# Fitting an antibody Fv to a DUF3572 family protein

A tryptophan, the only one in the target sequence, sits on a helix among several leucines, with charged side chains nearby. The target is a DUF3572 family protein from Pseudomonadota, possibly a single domain of it.

Target: MALLALSWLLGDGERAERLLSLTGMTVDDLRAGASSPRILAEFIRYLEGHEADLIAAADAIGASPAALVNARIQLERQT

Starting Fv: VH: QVQLVESGPEMRKPGESLKISCKTSGYTSTFPHIAWVRQLPGKGLQWMGIIFLFLNLARYHPSVQGHVTMSTDSSLTTAYLQWSSLKASDTGIYYCARVRRRGATSYFLDSWGQGTLVTVSS VL: DIQLTQSPDSLAVSLGERATINCKSSQSRLSSEKLRKRLAWYQHKSGQPPKLLFFWASIRASGVSDRFSGSGSGTDFTLTIDNLQAEDVALYYCQHQTFISGNFGQGTKLEIK

Predicted complex (target, then binder):
Amino acid sequence: MALLALSWLLGDGERAERLLSLTGMTVDDLRAGASSPRILAEFIRYLEGHEADLIAAADAIGASPAALVNARIQLERQT
Amino acid sequence: QVQLVESGPEMRKPGESLKISCKTSGYTSTFPHIAWVRQLPGKGLQWMGIIFLFLNLARYHPSVQGHVTMSTDSSLTTAYLQWSSLKASDTGIYYCARVRRRGATSYFLDSWGQGTLVTVSS
Amino acid sequence: DIQLTQSPDSLAVSLGERATINCKSSQSRLSSEKLRKRLAWYQHKSGQPPKLLFFWASIRASGVSDRFSGSGSGTDFTLTIDNLQAEDVALYYCQHQTFISGNFGQGTKLEIK
């Protein structure tokens, strides 16, 4: 779920640039972070701060916005 | 000027393996998404699936799930489509295409490779 | 999963006349108006890769002649080719594409009468 949401976010150049700018991450940092529950949770928190994007990402991956938020909670419990 | 260049025609016998490629160039983004679409003899275009190259993450149409594998190279510029055991019914033309998005909800295939002819016969 | 049915399966139209191709979705509608126009059209000529004609039902792709038009919403969509030219002989496909899947109609063969 989280990896599909991240793929959705990165599939748009403007959204991808905003994410990297706000997090200060390089592309290499992002790739390495894709295997980190903590970093994946941060991507979902980013979407939660952008409600329209949260709704669109959830729709795109066949999930509800609530299911994405729950995925973030679960990821944070692994850290 | 996005370009997708596919590998050349392939001839195989049933049961053999095969890996075909789609090399991407001209991207301004580092996060390309590539679809595979095939046309079997006498049939129309059929969606096979999509690979998100940056994460090496694929989603397959049910009709090819478990039969093919999509992957990428270490430079994240080439998409691969692979069979471990070809069937005669795999004979057809295989296209790769760039998945484009307008806004949050509109998706389409705006750049296409030239197609790879795969022939599987005894 | 959305099924797309095109009609007719084939048609022959005289040069300079109008060709009309229909695409019908099995799913009656999506909940959001934004999603009711999620349909693309492609042209596929023999020996060439497919070419995008329209996305979002009616938005023309770059390099597509103004003789072509796309319309429709929800379950019924139409591709129209005015002043038919010999170069328009091709297979035409509608497609409903999401982020992770894309279904094509069965195709419509257009010929010169």

All structures and outcomes here came from computer prediction, and none was measured. Binder residues carry a VH or VL label, and all others belong to the target. Numbering runs sequentially along each chain, without an antibody scheme. Each mutant was made from, and compared with, the best design so far, called the baseline.

## 1. VH L57V + VL F99I

VH Leu57 in CDR-H2 lay against Leu3 and Leu4, while VL Phe99 in CDR-L3 covered Ser7, Trp8 and Ala60.

The mutant was dropped, with weaker predicted binding. It could not be placed reliably on the target. Both swaps shortened a hydrophobic side chain, so either may have loosened the fit.

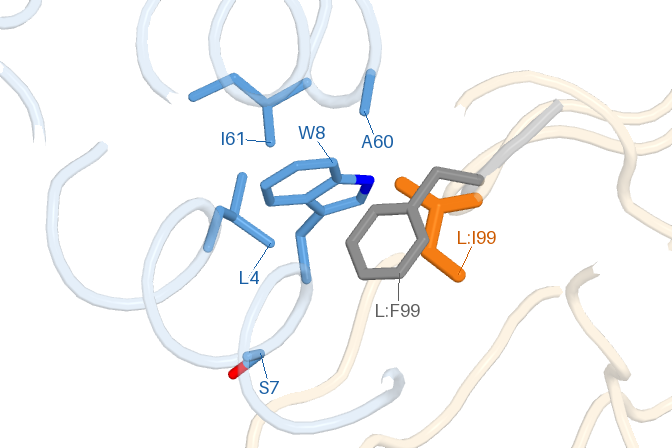
VL F99I near Leu4, Trp8 and Ala60, with the old side chain gray, the new one orange and target residues blue. The close-ups each come from a single predicted structure, whose polar contacts are dashed; the description keeps to bonds found in a majority of the models.

## 2. VH H33D + VH L55A

VH His33 in CDR-H1 hydrogen-bonded to the Ser7 backbone and touched Gly11. VH Leu55 in CDR-H2 met Leu6 and Ser7.

The pair appeared to impair modelled binding and was discarded. No trustworthy complex emerged. Alanine offers little hydrophobic surface and aspartate is costly to bury, so either could have been responsible.

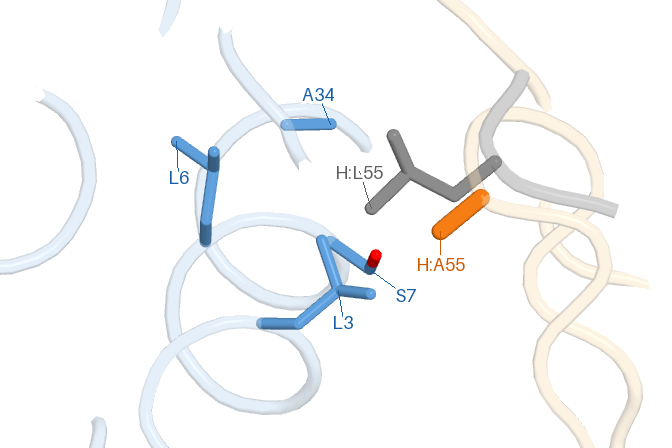
VH L55A beside Leu3, Leu6, Ser7 and Ala34.

## 3. VH R101Q + VL T98M

VH Arg101 in CDR-H3 hydrogen-bonded to the Trp8 backbone and touched Trp8 and Asp12, but lay near the like-charged Arg15. VL Thr98 had no steady target contact.

The predicted call was enhanced binding, and this became the baseline. VH Gln101 only grazed the target and VL Met98 stayed clear, but the VH Gly103 backbone gained a hydrogen bond to Arg15 and VH Tyr107 settled against Trp8. Relief of charge repulsion was a plausible cause, though the swaps were not separated.

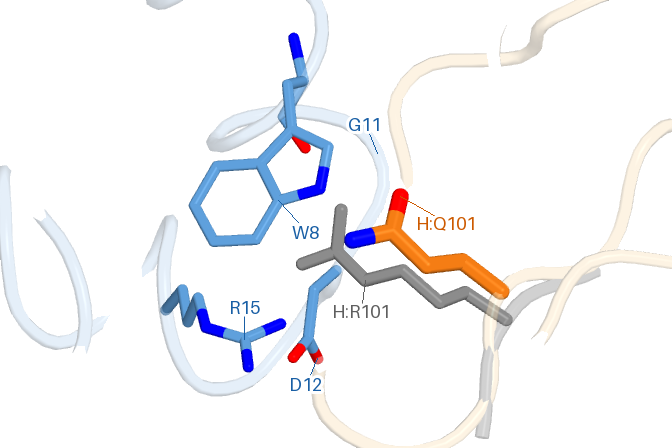
VH R101Q among Trp8, Gly11, Asp12 and Arg15.

## 4. VH F31S + VH Y107W + VL F99W

VH Phe31 in CDR-H1 contacted Leu10, Ala16 and Val27. VH Tyr107 hydrogen-bonded to Trp8, which VL Phe99 also touched.

This mutant probably bound far worse, by the prediction, and was set aside. Its position on the target was uncertain. Serine removed a hydrophobic ring, and the larger indoles may have crowded Trp8.

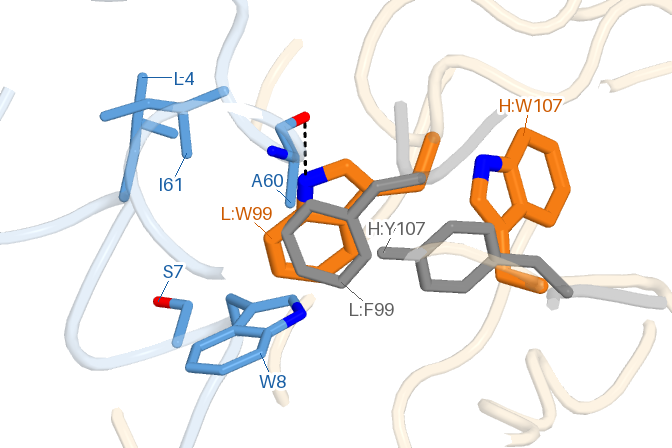
VL F99W and VH Y107W around Ser7, Trp8 and Ala60.

## 5. VH F52K + VH R59I + VH Y107S

In CDR-H2, VH Phe52 rested on Leu4 and Ser7, and VH Arg59 on Leu4. VH Tyr107 held Trp8.

Set against the baseline, this was a much weaker predicted binder and was rejected. No dependable arrangement was found. Losing aromatic rings on both loops, and putting a charge near Leu4, may have undermined the hold on the helix.

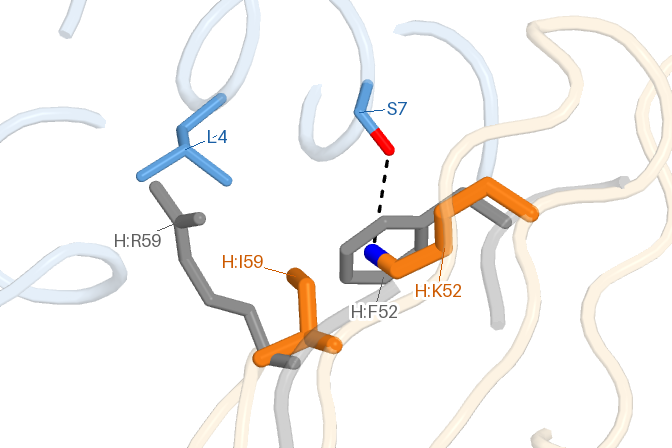
VH F52K and VH R59I next to Leu4 and Ser7.

## 6. VH F52Y + VH L55D

VH Phe52 and VH Leu55 both touched Ser7, and reached Leu4 and Leu6 respectively.

This was another to drop, with far worse computed binding. The chains found no convincing fit. A carboxylate beside Leu6 was an obvious suspect, but the added tyrosine hydroxyl could also have been unwelcome.

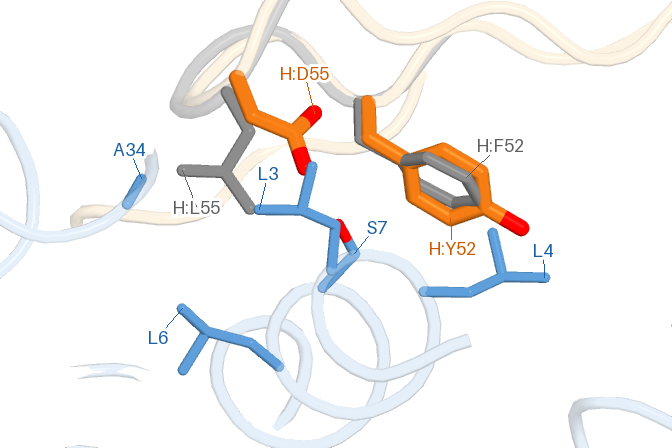
VH L55D and VH F52Y, laid onto the baseline pose near Leu4, Leu6 and Ser7.

## 7. VH F52I + VH T105I + VL L35N

VH Phe52 lay over Leu4 and Ser7. VH Thr105 in CDR-H3 and VL Leu35 in CDR-L1 only brushed Asp59.

The swaps appeared to weaken predicted binding and were not kept. VH Ile52 retained Ser7 alone, VH Ile105 still brushed Asp59, and VL Asn35 lost touch. VH Leu55 also lost Leu6 and VH Leu57 lost Leu4, suggesting that the flat ring had helped seat its neighbors.

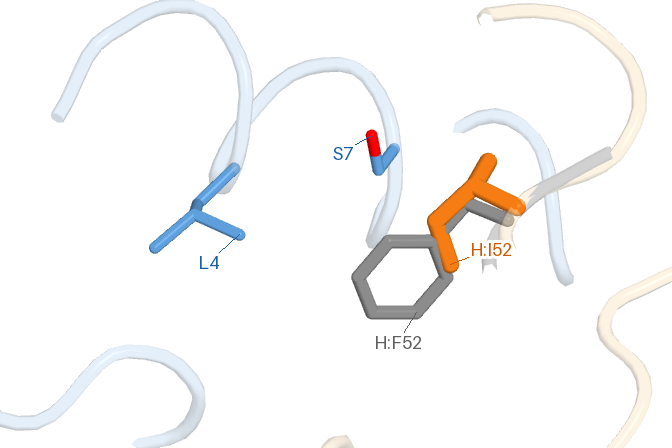
VH F52I beside Leu4 and Ser7.

## 8. VH F54E + VH R59Y + VH G103Q

VH Phe54 in CDR-H2 sat among Leu10, Val27, Leu30 and Arg31. VH Arg59 touched Leu4, and VH Gly103 bonded to Arg15 through its backbone.

The prediction was reduced binding, so the baseline stood. VH Glu54 kept only Leu10, VH Tyr59 still met Leu4, and VH Gln103 made no steady contact. The salt bridge from VL Arg38 to Asp59 also disappeared. Glutamate seemed ill suited to this largely hydrophobic patch, despite the nearby Arg31.

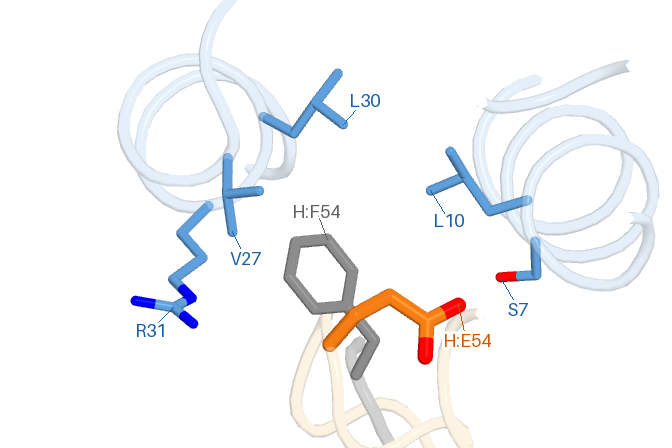
VH F54E with Leu10, Val27, Leu30 and Arg31.

## 9. VH S29R + VH F54E + VH A104L

VH Ser29 skimmed Gly13 and Glu17, and VH Ala104 skimmed Trp8, Arg15 and Ala56. VH Phe54 occupied the patch around Val27 and Leu30.

Modelled binding was probably worse, and the mutant was abandoned. VH Arg29 formed a salt bridge with Glu17, VH Leu104 pressed against Trp8, Arg15, Ala52 and Ala56, and VH Glu54 hydrogen-bonded to Ser7. These additions apparently could not repay the loss of the ring's hydrophobic contacts.

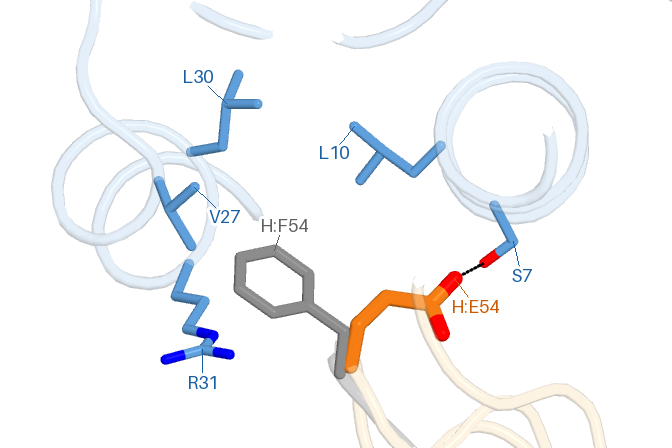
VH F54E with Ser7, Leu10, Val27 and Leu30.

## 10. VH F31W + VH H33L + VH L55V

VH Phe31 touched Leu10, Ala16 and Val27, VH His33 bonded to the Ser7 backbone, and VH Leu55 met Leu6 and Ser7.

Compared with the baseline, this was a weaker binder in the model and went no further. VH Trp31 lost Val27, VH Leu33 merely grazed Gly11, and VH Val55 touched only Leu3. All were hydrophobic, so shape may have mattered more than greasiness.

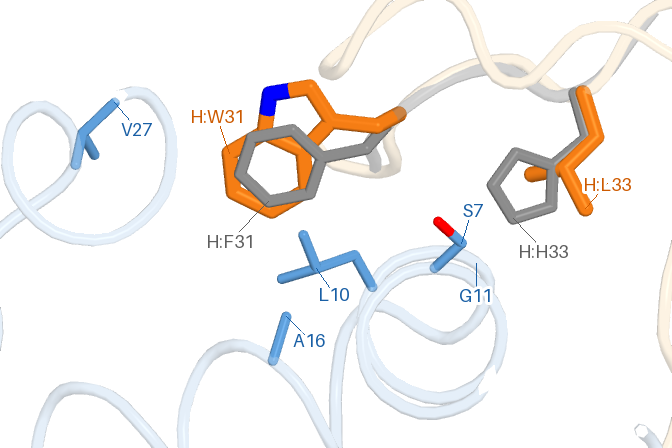
VH F31W and VH H33L near Ser7, Leu10, Gly11 and Ala16.

## 11. VH T30I + VH F52Y + VH L55I

VH Thr30 lightly touched Gly13, while VH Phe52 and VH Leu55 flanked Ser7.

The mutant was discarded, with much poorer predicted binding. It yielded no reliable complex. VH Tyr52 had now fared badly even without an accompanying charge, although the branching of VH Ile55 close to the backbone was another possible cause.

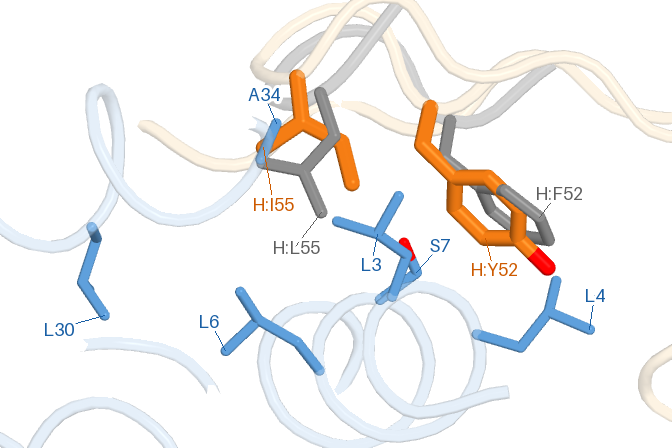
VH L55I and VH F52Y near Leu3, Leu4, Leu6 and Ser7.

## 12. VH F52Y + VH F54Y + VH Q101K

VH Phe52 and VH Phe54 covered the Leu4 and Val27 patches respectively. VH Gln101 lay loosely beside Trp8, Gly11, Asp12 and Arg15.

These swaps appeared to impair computed binding severely and were rejected. The binding geometry was unresolved. Hydroxyls entering hydrophobic surroundings could have been responsible, as could a positive charge returning near Arg15.

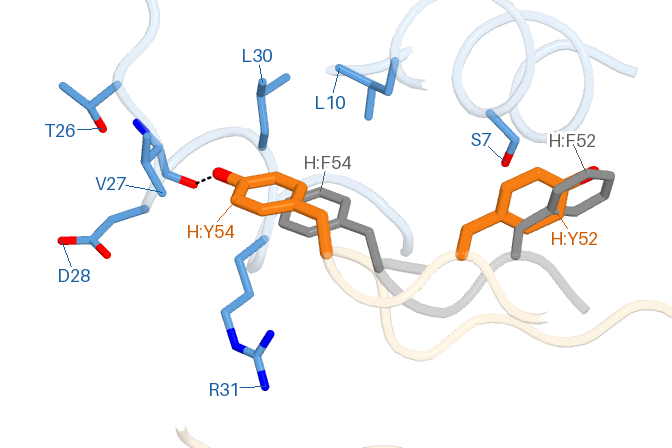
VH F54Y and VH F52Y near Ser7, Leu10, Val27 and Leu30.

## 13. VH F31Y + VH L55F + VL I100L

VH Phe31 contacted Leu10, Ala16 and Val27, and VH Leu55 reached Leu6 and Ser7. VL Ile100 in CDR-L3 just brushed Leu4.

The predicted call was greatly enhanced binding, making this the new baseline. VH Phe55 spread across Leu3, Leu6, Ser7, Leu10, Leu30 and Ala34, and VH Tyr31 met Leu10 and Leu30. VL Leu100 stayed peripheral, while VL Phe99 gained Ile61. The ring at VH 55 plausibly filled space between helices that leucine had left open, though it was not tested alone.

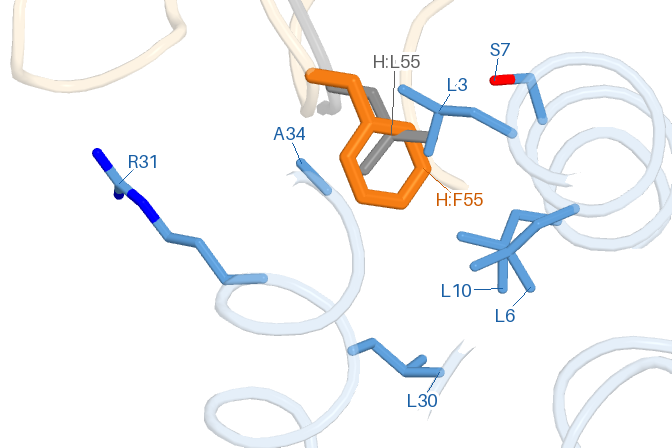
VH L55F among Leu3, Leu6, Leu10, Leu30 and Ala34.

## 14. VH Y31F + VH F55Y + VH A104L

VH Tyr31 touched Leu10 and Leu30, VH Phe55 filled the neighboring hollow, and VH Ala104 grazed Trp8, Arg15 and Ala56.

The mutant probably bound about equally in the model, so the baseline stayed. VH Tyr55 kept most contacts and hydrogen-bonded to the Leu30 backbone, VH Phe31 regained Ala16, and VH Leu104 fitted more closely. However, VH Phe54 lost Leu10 and VL Phe99 lost Ile61. Either ring seemed acceptable at VH 31 and VH 55, unless opposing effects had cancelled.

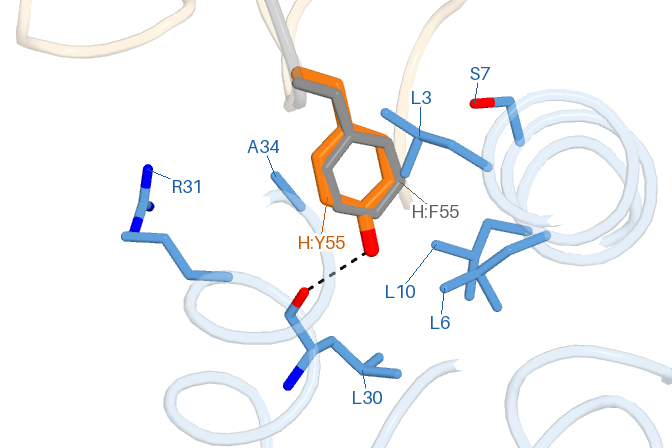
VH F55Y beside Leu6, Leu10, Leu30 and Ala34.

## 15. VH H33A + VH F55N + VH L57M

VH His33 met Ser7 and Gly11, VH Phe55 spanned the hollow from Leu3 to Ala34, and VH Leu57 touched Leu3 and Leu4.

Against the baseline, this was a far weaker predicted binder and was dropped. No credible placement emerged. Trading a broad ring for a small polar amide likely emptied the hollow, though the other swaps may have contributed.

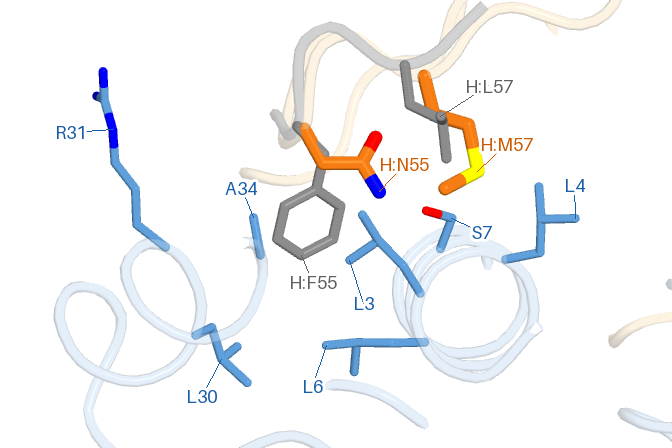
VH F55N and VH L57M, laid onto the baseline pose near Leu3, Leu4, Leu6 and Leu30.

## 16. VH H33A + VH Q101R + VL L100I

VH His33 bonded to the Ser7 backbone, and VH Gln101 now rested on Gly11. VL Leu100 skimmed Leu4, Ala60 and Ile61.

This one was not kept, as modelled binding fell. VH Ala33 made no steady contact, and VL Ile100 met Leu4. VH Arg101 bonded to the Trp8 backbone and formed a salt bridge with Asp12, but again approached Arg15, which lost its bond to VH Gly103. Repulsion may have outweighed the salt bridge, consistent with mutant 3.

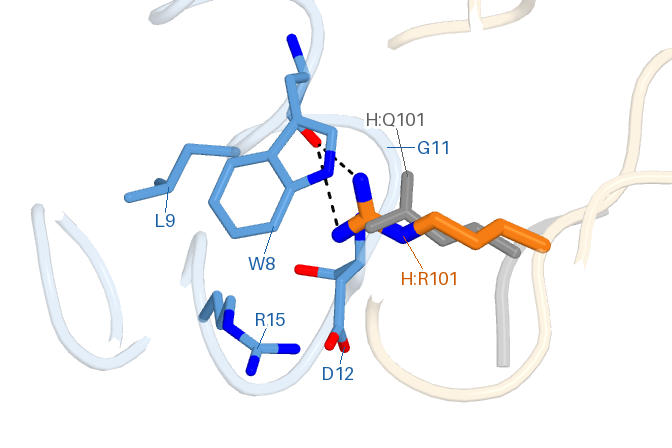
VH Q101R among Trp8, Asp12 and Arg15.

## 17. VH H33S + VL S32P + VL I59T

VH His33 contacted Ser7 and Gly11. Neither VL Ser32 in CDR-L1 nor VL Ile59 in CDR-L2 steadily touched the target.

The swaps appeared to improve predicted binding and were carried forward. None of the new side chains made a steady contact. VL Leu100 settled onto Leu4, while VH Phe54 lost Leu10 and VH Gly103 lost its bond to Arg15. The contacts did not explain the gain.

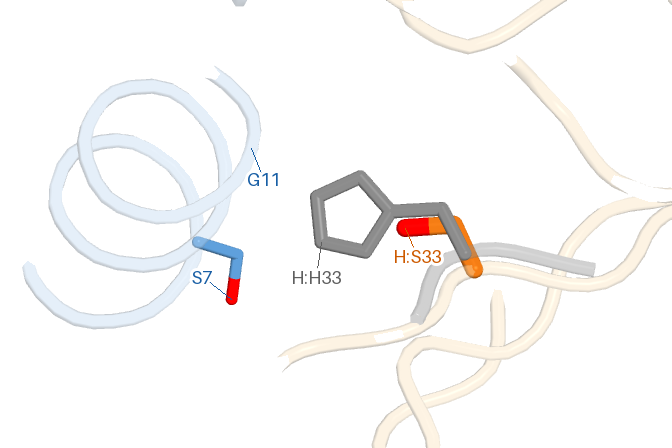
VH H33S near Ser7 and Gly11.

## What this target wants from a binder

Mutant 17 was the best overall, with a confidently modelled interface and far better predicted binding than the start. It carried VH F31Y + H33S + L55F + R101Q and VL S32P + I59T + T98M + I100L.

Final Fv: VH: QVQLVESGPEMRKPGESLKISCKTSGYTSTYPSIAWVRQLPGKGLQWMGIIFLFFNLARYHPSVQGHVTMSTDSSLTTAYLQWSSLKASDTGIYYCARVRQRGATSYFLDSWGQGTLVTVSS VL: DIQLTQSPDSLAVSLGERATINCKSSQSRLSPEKLRKRLAWYQHKSGQPPKLLFFWASTRASGVSDRFSGSGSGTDFTLTIDNLQAEDVALYYCQHQMFLSGNFGQGTKLEIK

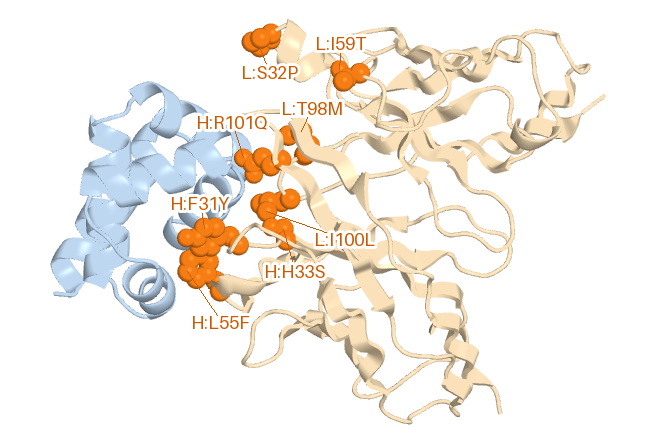
The final complex, with the target pale blue, the binder pale orange and side chains changed from the start as orange spheres.

The predictions favored aromatic coverage of the target's leucine-rich surface. That meant phenylalanine or tyrosine at VH 55, facing Leu3, Leu6, Leu10 and Leu30, and at VH 31, facing Leu10 and Leu30. Phenylalanine was preferred at VH 52, over Ser7, and at VH 54, against Val27, Leu30 and Arg31. VH Leu57, VH Arg59 and VL Leu100 enclosed Leu4.

Around Trp8, the favored arrangement had VH Tyr107 and VL Phe99 against the indole, and neutral VH Gln101 bonded to the backbone. VL Arg38 supplied a salt bridge to Asp59. Serine could serve at VH 33, so the histidine's hydrogen bond seemed dispensable.

Since swaps always came in groups, the cautions are inferences. The predictions argued against small or charged residues in place of the CDR-H2 rings, tyrosine at VH 52, and positive charge at VH 101 near Arg15.